User: The target is MarR, the multiple antibiotic resistance protein, a bacterial transcriptional regulator.

Target sequence: MTVAHHHLSNLQASDSDSTAANSTAAHSTDHALNHVIIEFYEKLSSWEHAIVRDKGFSLSQVHTIELLGVHGAMRMKELADKIGVTTGTLTVQIDKMVEAQWVVRRPHETDRRSILVELTDKGQTLFLEHDALHLQLTTDLTAKMSCEERVVLVNLLSRMNNEF

Starting minibinder, 80 residues: SFEDMNLKEQYKVYQEGKFEANLIQLIYDLAEDGKTLDEIEAIALADVDEAVEKKDLSDEARLRLRRAAMETLAEVEAAQ

The two are predicted to dock like this:
């Protein structure tokens, strides 16, 4: 006799305001978007930390390798600007990466007072492996989406990023 | 206040906070590398000036960053 019974109540029925229903639906969609964005960020961040931990890198070091892989050899000042750090901060990071043999410094071909940072063969291999892991993840995440849905997704995410 | 800022302003505040955190880490890293306190101070204050020029930071932000650098240097000195 411990089971509770729900009473069937008569609904006297009155039409809900369509404006109120629309406002409730829009509010529910905003909450769903907020939840999904936060959950996706947490899952992506965990995945990135896991792959860099396995390789013995920091996220900062991987980001630098990605920039050099995409843009090629860069001056220290240009690289610092793209990362959003000062030259002093970047110098300490690059020293560690040179020691690990992922990058080298070399004189600029035409401006000998400029120093370029460039991926080694080891650094280039790491860049390609990391890029391939990201592409595989993207492929797996979007495997059930149509081509049209993927194009829309790129556009919508790009528009959100531009709000920053 | 932060909550009164628009999103672009909020993101700028976040980026400025990253400069401060990186400056503090730079000082500890230079100390670990065996630089003298005078060498560390010179590098750190040059980095503050670079950040100010790069981001067109206010006088208040410059003073805040310089204070953070000097407080961190004092911590490094005390640990020696």
């Amino acid at each position: 006799m411990t089971v509770a019974h729900h009473h069937l109540s008569n609904l006297q029925a009155s039409d809900s305001d369509s404006t109120a229903a629309n406002s409730t639906a829009a509010h529910s969609t905003d909450h769903a978007l907020n939840h999904v964005i936060i959950e996706f960020y947490e899952k992506l961040s965990s995945w990135e930390h896991a792959i860099v931990r396995d390789k013995g890198f920091s996220l900062s070091q991987v980001h630098t390798i990605e920039l050099l892989g995409v843009h090629g050899a860069m001056r220290m000042k240009e690289l610092a600007d793209k990362i959003g750090v000062t030259t002093g901060t970047l110098t300490v990071q690059i020293d560690k990466m040179v020691e690990a043999q992922w990058v080298v410094r070399r004189p600029h071909e035409t401006d000998r007072r400029s120093i370029l940072v460039e991926l080694t063969d080891k650094g280039q291999t790491l860049f390609l492996e990391h890029d391939a892991l990201h592409l595989q993840l993207t492929t797996d995440l979007t495997a059930k989406m149509s081509c049209e849905e993927r194009v829309v997704l790129v556009n919508l995410l790009s528009r959100m990023n531009n709000e920053f | 206040s932060f909550e009164d800022m628009n999103l672009k302003e909020q993101y700028k505040v976040y980026q400025e906070g990253k400069f401060e955190a990186n400056l503090i880490q730079l000082i500890y890293d230079l100390a670990e590398d065996g630089k003298t306190l005078d060498e560390i101070e010179a590098i750190a204050l040059a980095d503050v000036d670079e950040a100010v020029e790069k981001k067109d930071l206010s006088d208040e932000a410059r003073l805040r960053l310089r204070r953070a650098a000097m407080e961190t240097l004092a911590e490094v000195e005390a640990a020696q």

Where is the site?

Reply: It centres on MarR's G84 to T86 loop, flanked by helical residues A80 and D81 before it and T87 to K96 after it, and includes the chain's end, N162 to F164. The binder faces it with helices 1 and 2. All structures and binding effects here come from computer modelling, not measurement.

User: Compare each trial with the best design so far, the reference. What's the predicted binding outcome of F19->H with L26->Q?

Reply: A reduction, so the start remains the reference. In binder helix 1, F19 rests against target V85 and T86, and L26 against G88. The variant cannot be placed reliably. Making these hydrophobic contacts polar probably hurts, though neither edit is isolated.

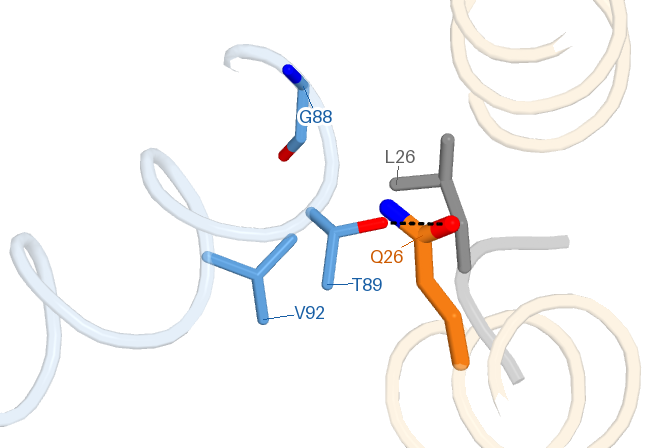
Binder edit L26->Q near G88, T89 and V92, with the old side chain gray, the new one orange and target residues blue. Each close-up shows one of several predicted models, with close polar atoms joined by dashes; only those that persist from model to model count as bonds in the text.

User: Report the expected binding outcome of A51->E.

Reply: Likely impaired relative to the reference. A51, in binder helix 2, only grazes target T86, and glutamate leaves the binding pose uncertain. A larger, charged side chain may fit poorly beside the loop.

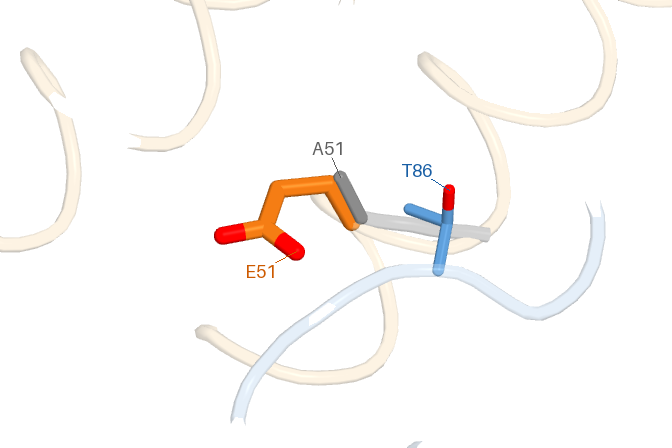
A51->E overlaid on the earlier design's pose, beside target T86.

User: Predicted gain, loss or no change from D29->H?

Reply: A large gain, and the edit enters the reference. D29, in binder helix 1, touches target V92. Histidine keeps that contact while also lying against D95 and hydrogen bonding to it, plausibly replacing repulsion between acids with a favorable pairing. Elsewhere, binder L26 reaches target V92 and binder K55 bonds to the G84 backbone, while binder F19 leaves V85.

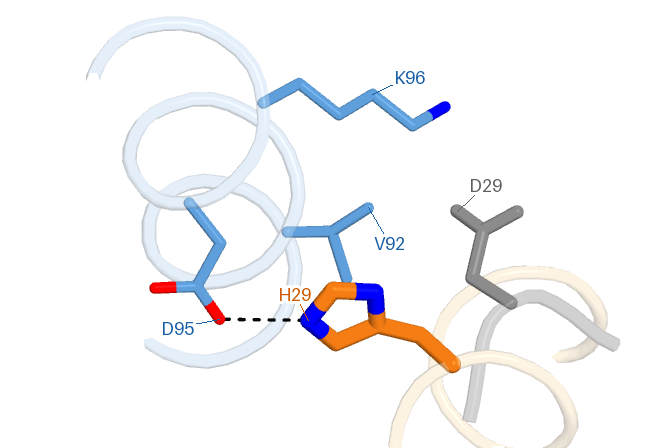
D29->H with target V92, D95 and K96.

User: Is L26->S tolerated without loss of predicted affinity?

Reply: No, predicted affinity falls sharply. Binder L26 covers target G88 and V92, and the serine variant has no dependable pose. Glycine lacks a side chain, so it probably leaves a surface that leucine can fill and small, polar serine cannot.

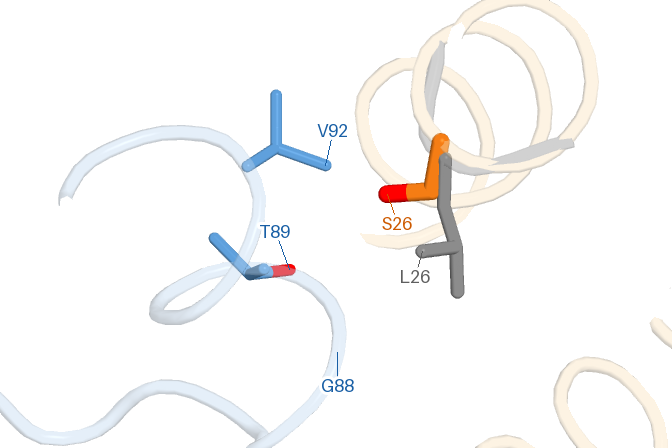
L26->S overlaid on the earlier design's pose, with target G88, T89 and V92.

User: What's the modelled binding outcome of L7->N with K54->N?

Reply: A large reduction. In binder helix 1, L7 leans on target E163 and F164, whereas N7 makes no lasting contact and neighbouring K8 loses its hydrogen bonds to their backbone. In helix 2, K54 forms a salt bridge with target D81 and bonds to the V85 backbone, while N54 merely brushes V85 and T86. Either edit could be responsible.

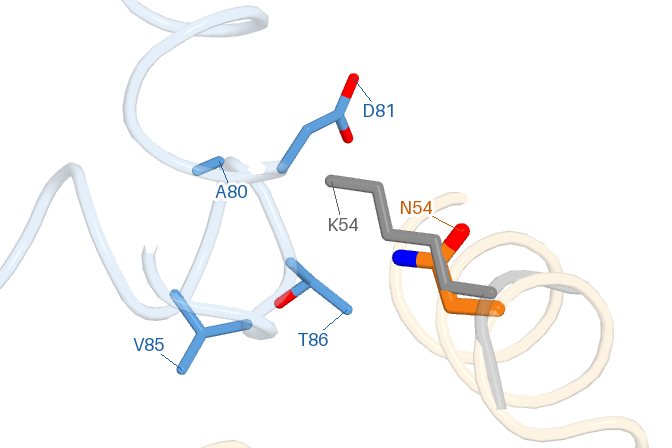
K54->N with target A80, D81, V85 and T86.

User: Report the expected binding outcome of D47->L.

Reply: Likely much impaired. D47, in binder helix 2, sits against target T86 and hydrogen bonds to it and to the G88 backbone. The variant's placement is unresolved, but leucine's side chain cannot make those bonds. Aspartate probably suits the start of this target helix, where backbone NH groups lack partners.

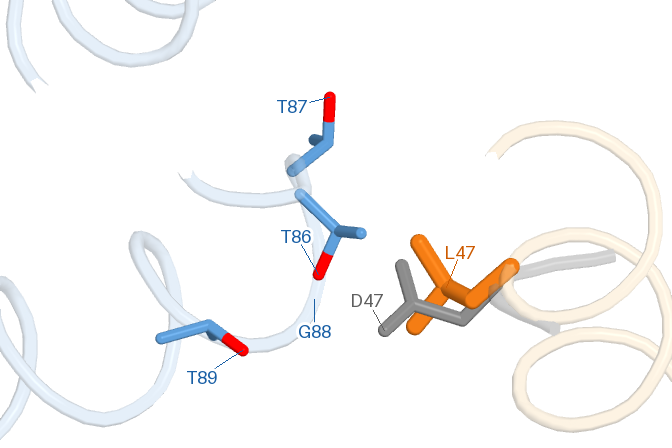
D47->L overlaid on the earlier design's pose, with target T86 to T89.

User: Predicted gain, loss or no change from Q25->S with E50->F?

Reply: A large loss, with no trustworthy pose. Q25, in binder helix 1, only skims target V92 and K96. E50, in helix 2, contacts target T86 and T87 and hydrogen bonds to the side chain and backbone of T87. Phenylalanine cannot replace those bonds, making it the likelier cause, though the pair cannot establish that.

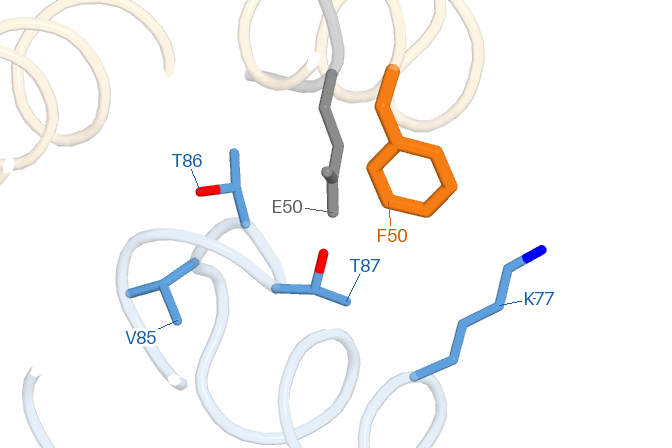
E50->F with target K77, V85, T86 and T87.

User: Is L26->P expected to preserve affinity?

Reply: No, a steep drop is expected. Binder L26 lies over target G88 and V92, and no clear binding arrangement emerges with proline. It offers less reach and may also distort helix 1.

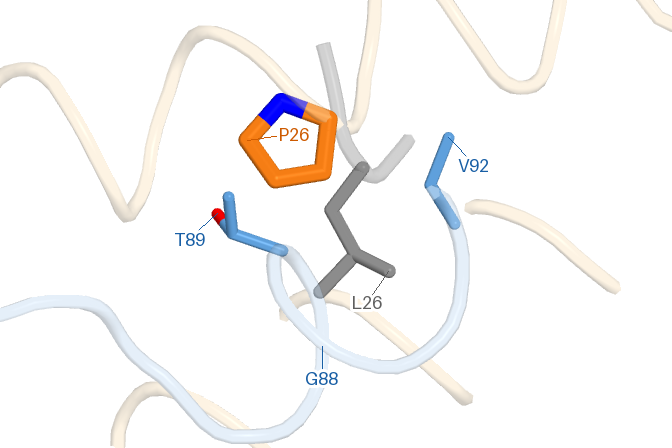
L26->P with target G88, T89 and V92.

User: What's the predicted binding outcome of H29->Y?

Reply: A reduction, so H29 stays. Like histidine, tyrosine contacts target V92 and D95 and hydrogen bonds to D95, so local contacts don't explain it. Farther away, binder F19 and K54 gain packing against target V85, but K54 and K55 lose their bonds to the target backbone at V85 and G84. The larger ring may shift how the binder sits.

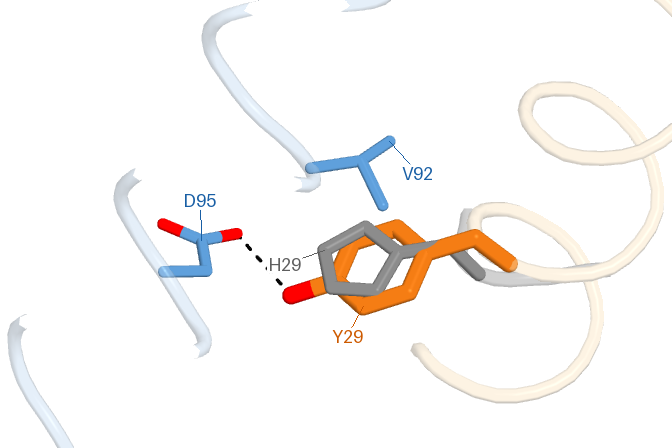
H29->Y with target V92 and D95.

User: Report the expected binding outcome of N22->L with K54->R.

Reply: Likely far weaker than the reference. In binder helix 1, leucine touches target T89 just as N22 does. Binder R54 keeps lysine's salt bridge to target D81 and bond to the V85 backbone, and adds packing against A80 and D81, but it approaches the target's positive K77. Repulsion may contribute, as may lost polarity at position 22.

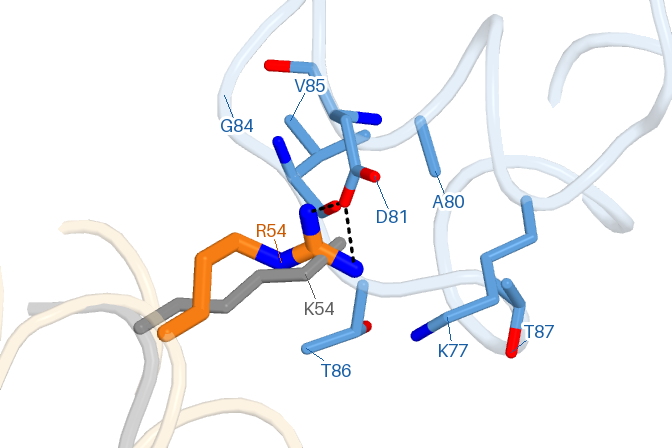
K54->R with target residues including K77, A80, D81 and V85.

User: Computed gain, loss or no change from K8->Q with A51->P?

Reply: A large loss. Binder K8 hydrogen bonds to the target backbone at E163 and F164, and binder A51 lightly touches T86. The variant has no reliable pose. Glutamine removes a positive charge near the target's acidic end and proline may disrupt helix 2, but their effects cannot be separated.

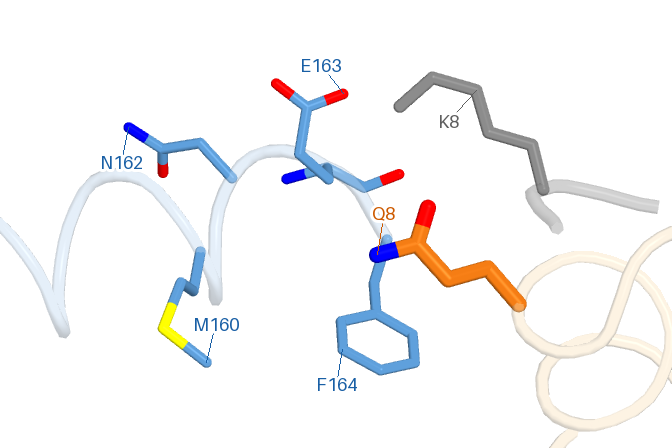
K8->Q overlaid on the earlier design's pose, with target M160 and N162 to F164.

User: Is L7->N alone tolerated without loss of modelled affinity?

Reply: No, much of the modelled affinity is lost. Leucine's contacts with target E163 and F164 disappear, and binder K8 loses its bond to the F164 backbone. This suggests that hydrophobic packing holds this end in place. The edit is damaging even without K54->N, whose own cost remains unknown.

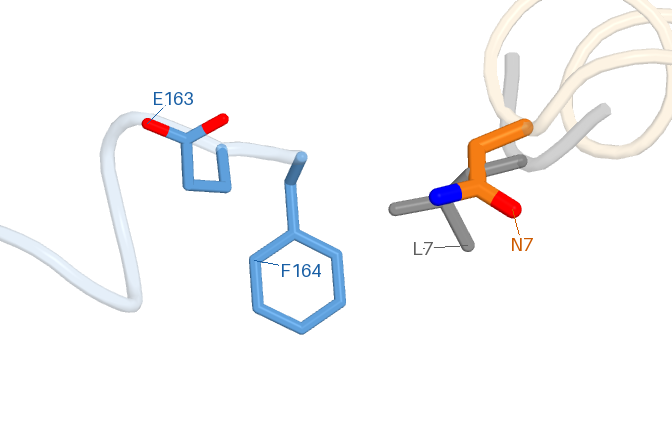
L7->N with target E163 and F164.

User: What's the predicted binding outcome of H29->D with D47->N?

Reply: A large reduction, with the pose left uncertain. Binder position 29 gives up the histidine that bonds to target D95 and returns to the less favorable aspartate. At 47, asparagine could still hydrogen bond, but lacks aspartate's charge beside target T86 and G88. Its share of the loss is unclear.

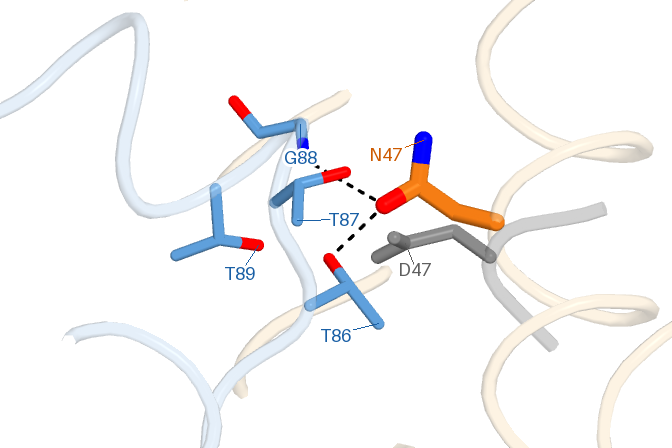
D47->N with target T86 to T89.

User: Report the expected binding outcome of Y11->M with N22->Y.

Reply: Likely severely impaired. In binder helix 1, Y11 meets target F164 and N22 meets T89. The variant cannot be positioned with confidence. Losing an aromatic partner for F164 or crowding T89 could each matter.

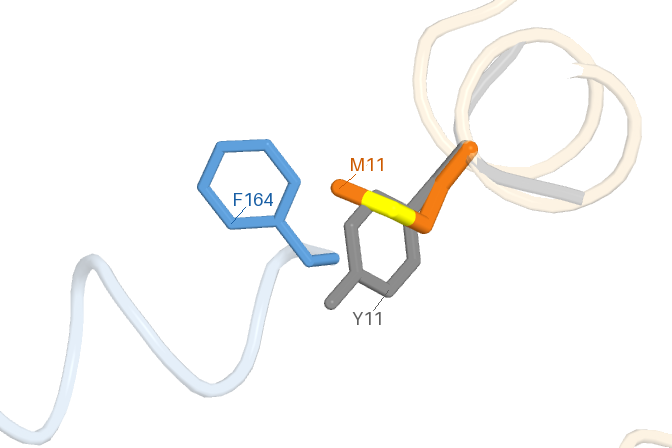
Y11->M overlaid on the earlier design's pose, beside target F164.

User: Predicted gain, loss or no change from Q25->E with D33->K?

Reply: A gain, and both helix 1 edits join H29 in the reference. Where binder Q25 only skims target V92 and K96, E25 settles against V92 and forms a salt bridge with K96. Binder D33 has no stable contact, while K33 just reaches target D95. Both plausibly improve charge matching, so neither takes sole credit.

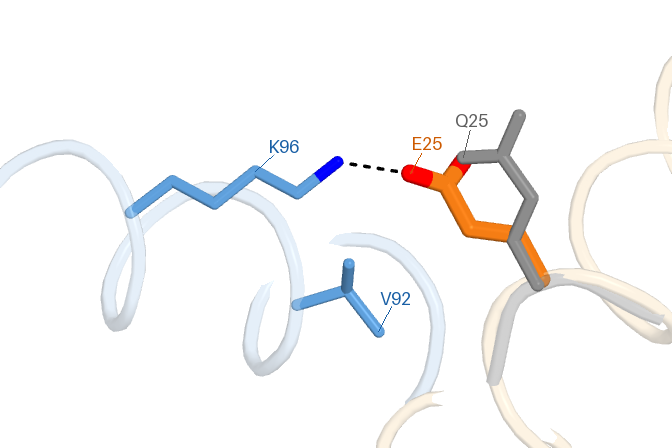
Q25->E with target V92 and K96.

User: Is E25->Q with L26->D expected to preserve affinity?

Reply: No, expected affinity drops greatly, and no convincing pose remains. Glutamine removes the binder charge that pairs with target K96. Aspartate replaces the leucine over target G88 and V92, probably a poor place to bury an acid.

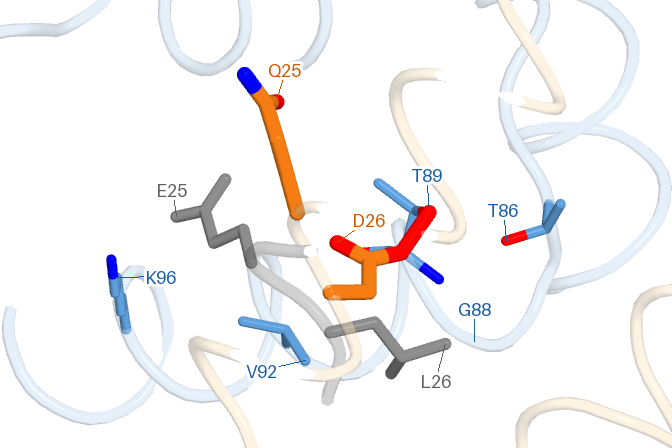
L26->D and E25->Q with target T86, G88, T89, V92 and K96.

User: What's the computed binding outcome of E50->V?

Reply: A large reduction. Binder V50 still touches target T86, but glutamate's packing and hydrogen bonds with T87 are gone. This position appears to need both reach and hydrogen bond acceptors, consistent with the trial containing E50->F.

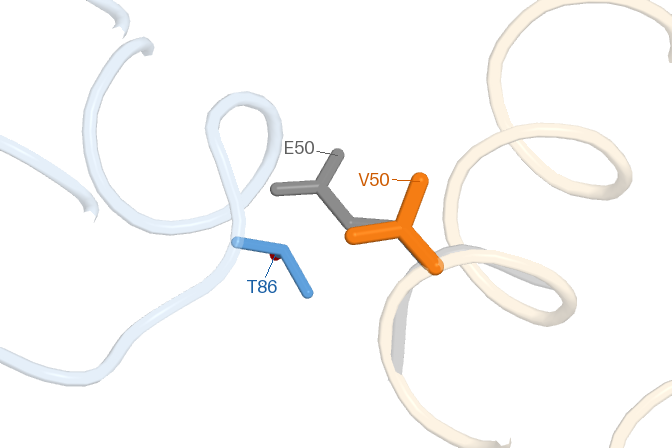
E50->V beside target T86, with the old binder overlaid on the new pose.

User: Report the expected binding outcome of L26->S on the current reference.

Reply: Likely much impaired, as before. Serine only grazes target G88 and V92, which leucine covers, and binder E50 loses its packing against T87. The charged residues at 25 and 33 apparently cannot compensate for the missing hydrophobic bulk.

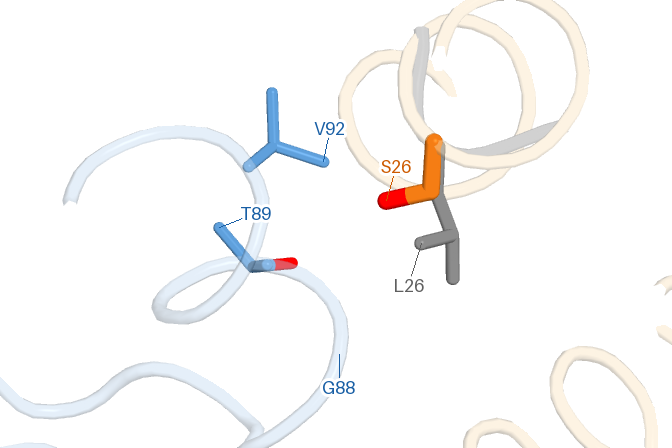
L26->S with target G88, T89 and V92.

User: Which design ranks best overall?

Reply: The one carrying D29->H, Q25->E and D33->K. It is predicted to bind far better than the start, with a confidently modelled interface.

Its sequence: SFEDMNLKEQYKVYQEGKFEANLIELIYHLAEKGKTLDEIEAIALADVDEAVEKKDLSDEARLRLRRAAMETLAEVEAAQ

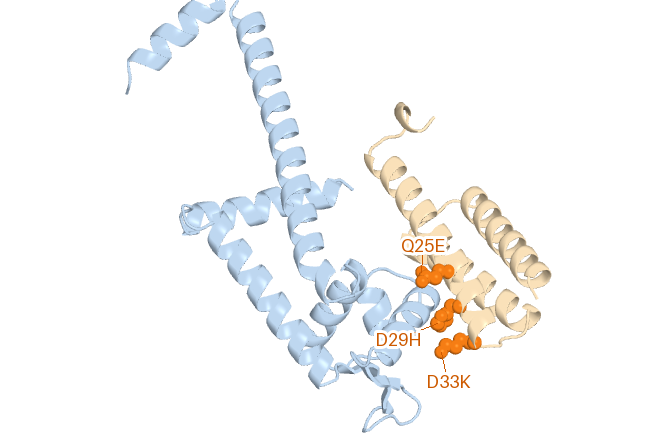
The whole final complex, with the target pale blue, the binder pale orange and side chains that differ from the start as orange spheres.

User: What does this target want from a binder?

Reply: On binder helix 1, the predictions favor leucine at 26 over target G88 and V92, bordered by polar partners. Histidine at 29 bonds to target D95 and outperforms aspartate and tyrosine. Glutamate at 25, facing target K96, and lysine at 33, near D95, help as a pair. At the target's chain end, hydrophobic L7 on the binder matters, with K8 and Y11 alongside.

On helix 2, they favor the acids D47 and E50, hydrogen bonding to target T86 through G88, a small residue at 51, and lysine at 54 opposite target D81. Support for binder K8, Y11, F19, N22 and K54 is less direct, since each changes only in a paired trial.

The predictions argue against small or polar residues at 26, asparagine at 7, hydrophobic replacements at 47 or 50, glutamate at 51, and proline within either interface helix.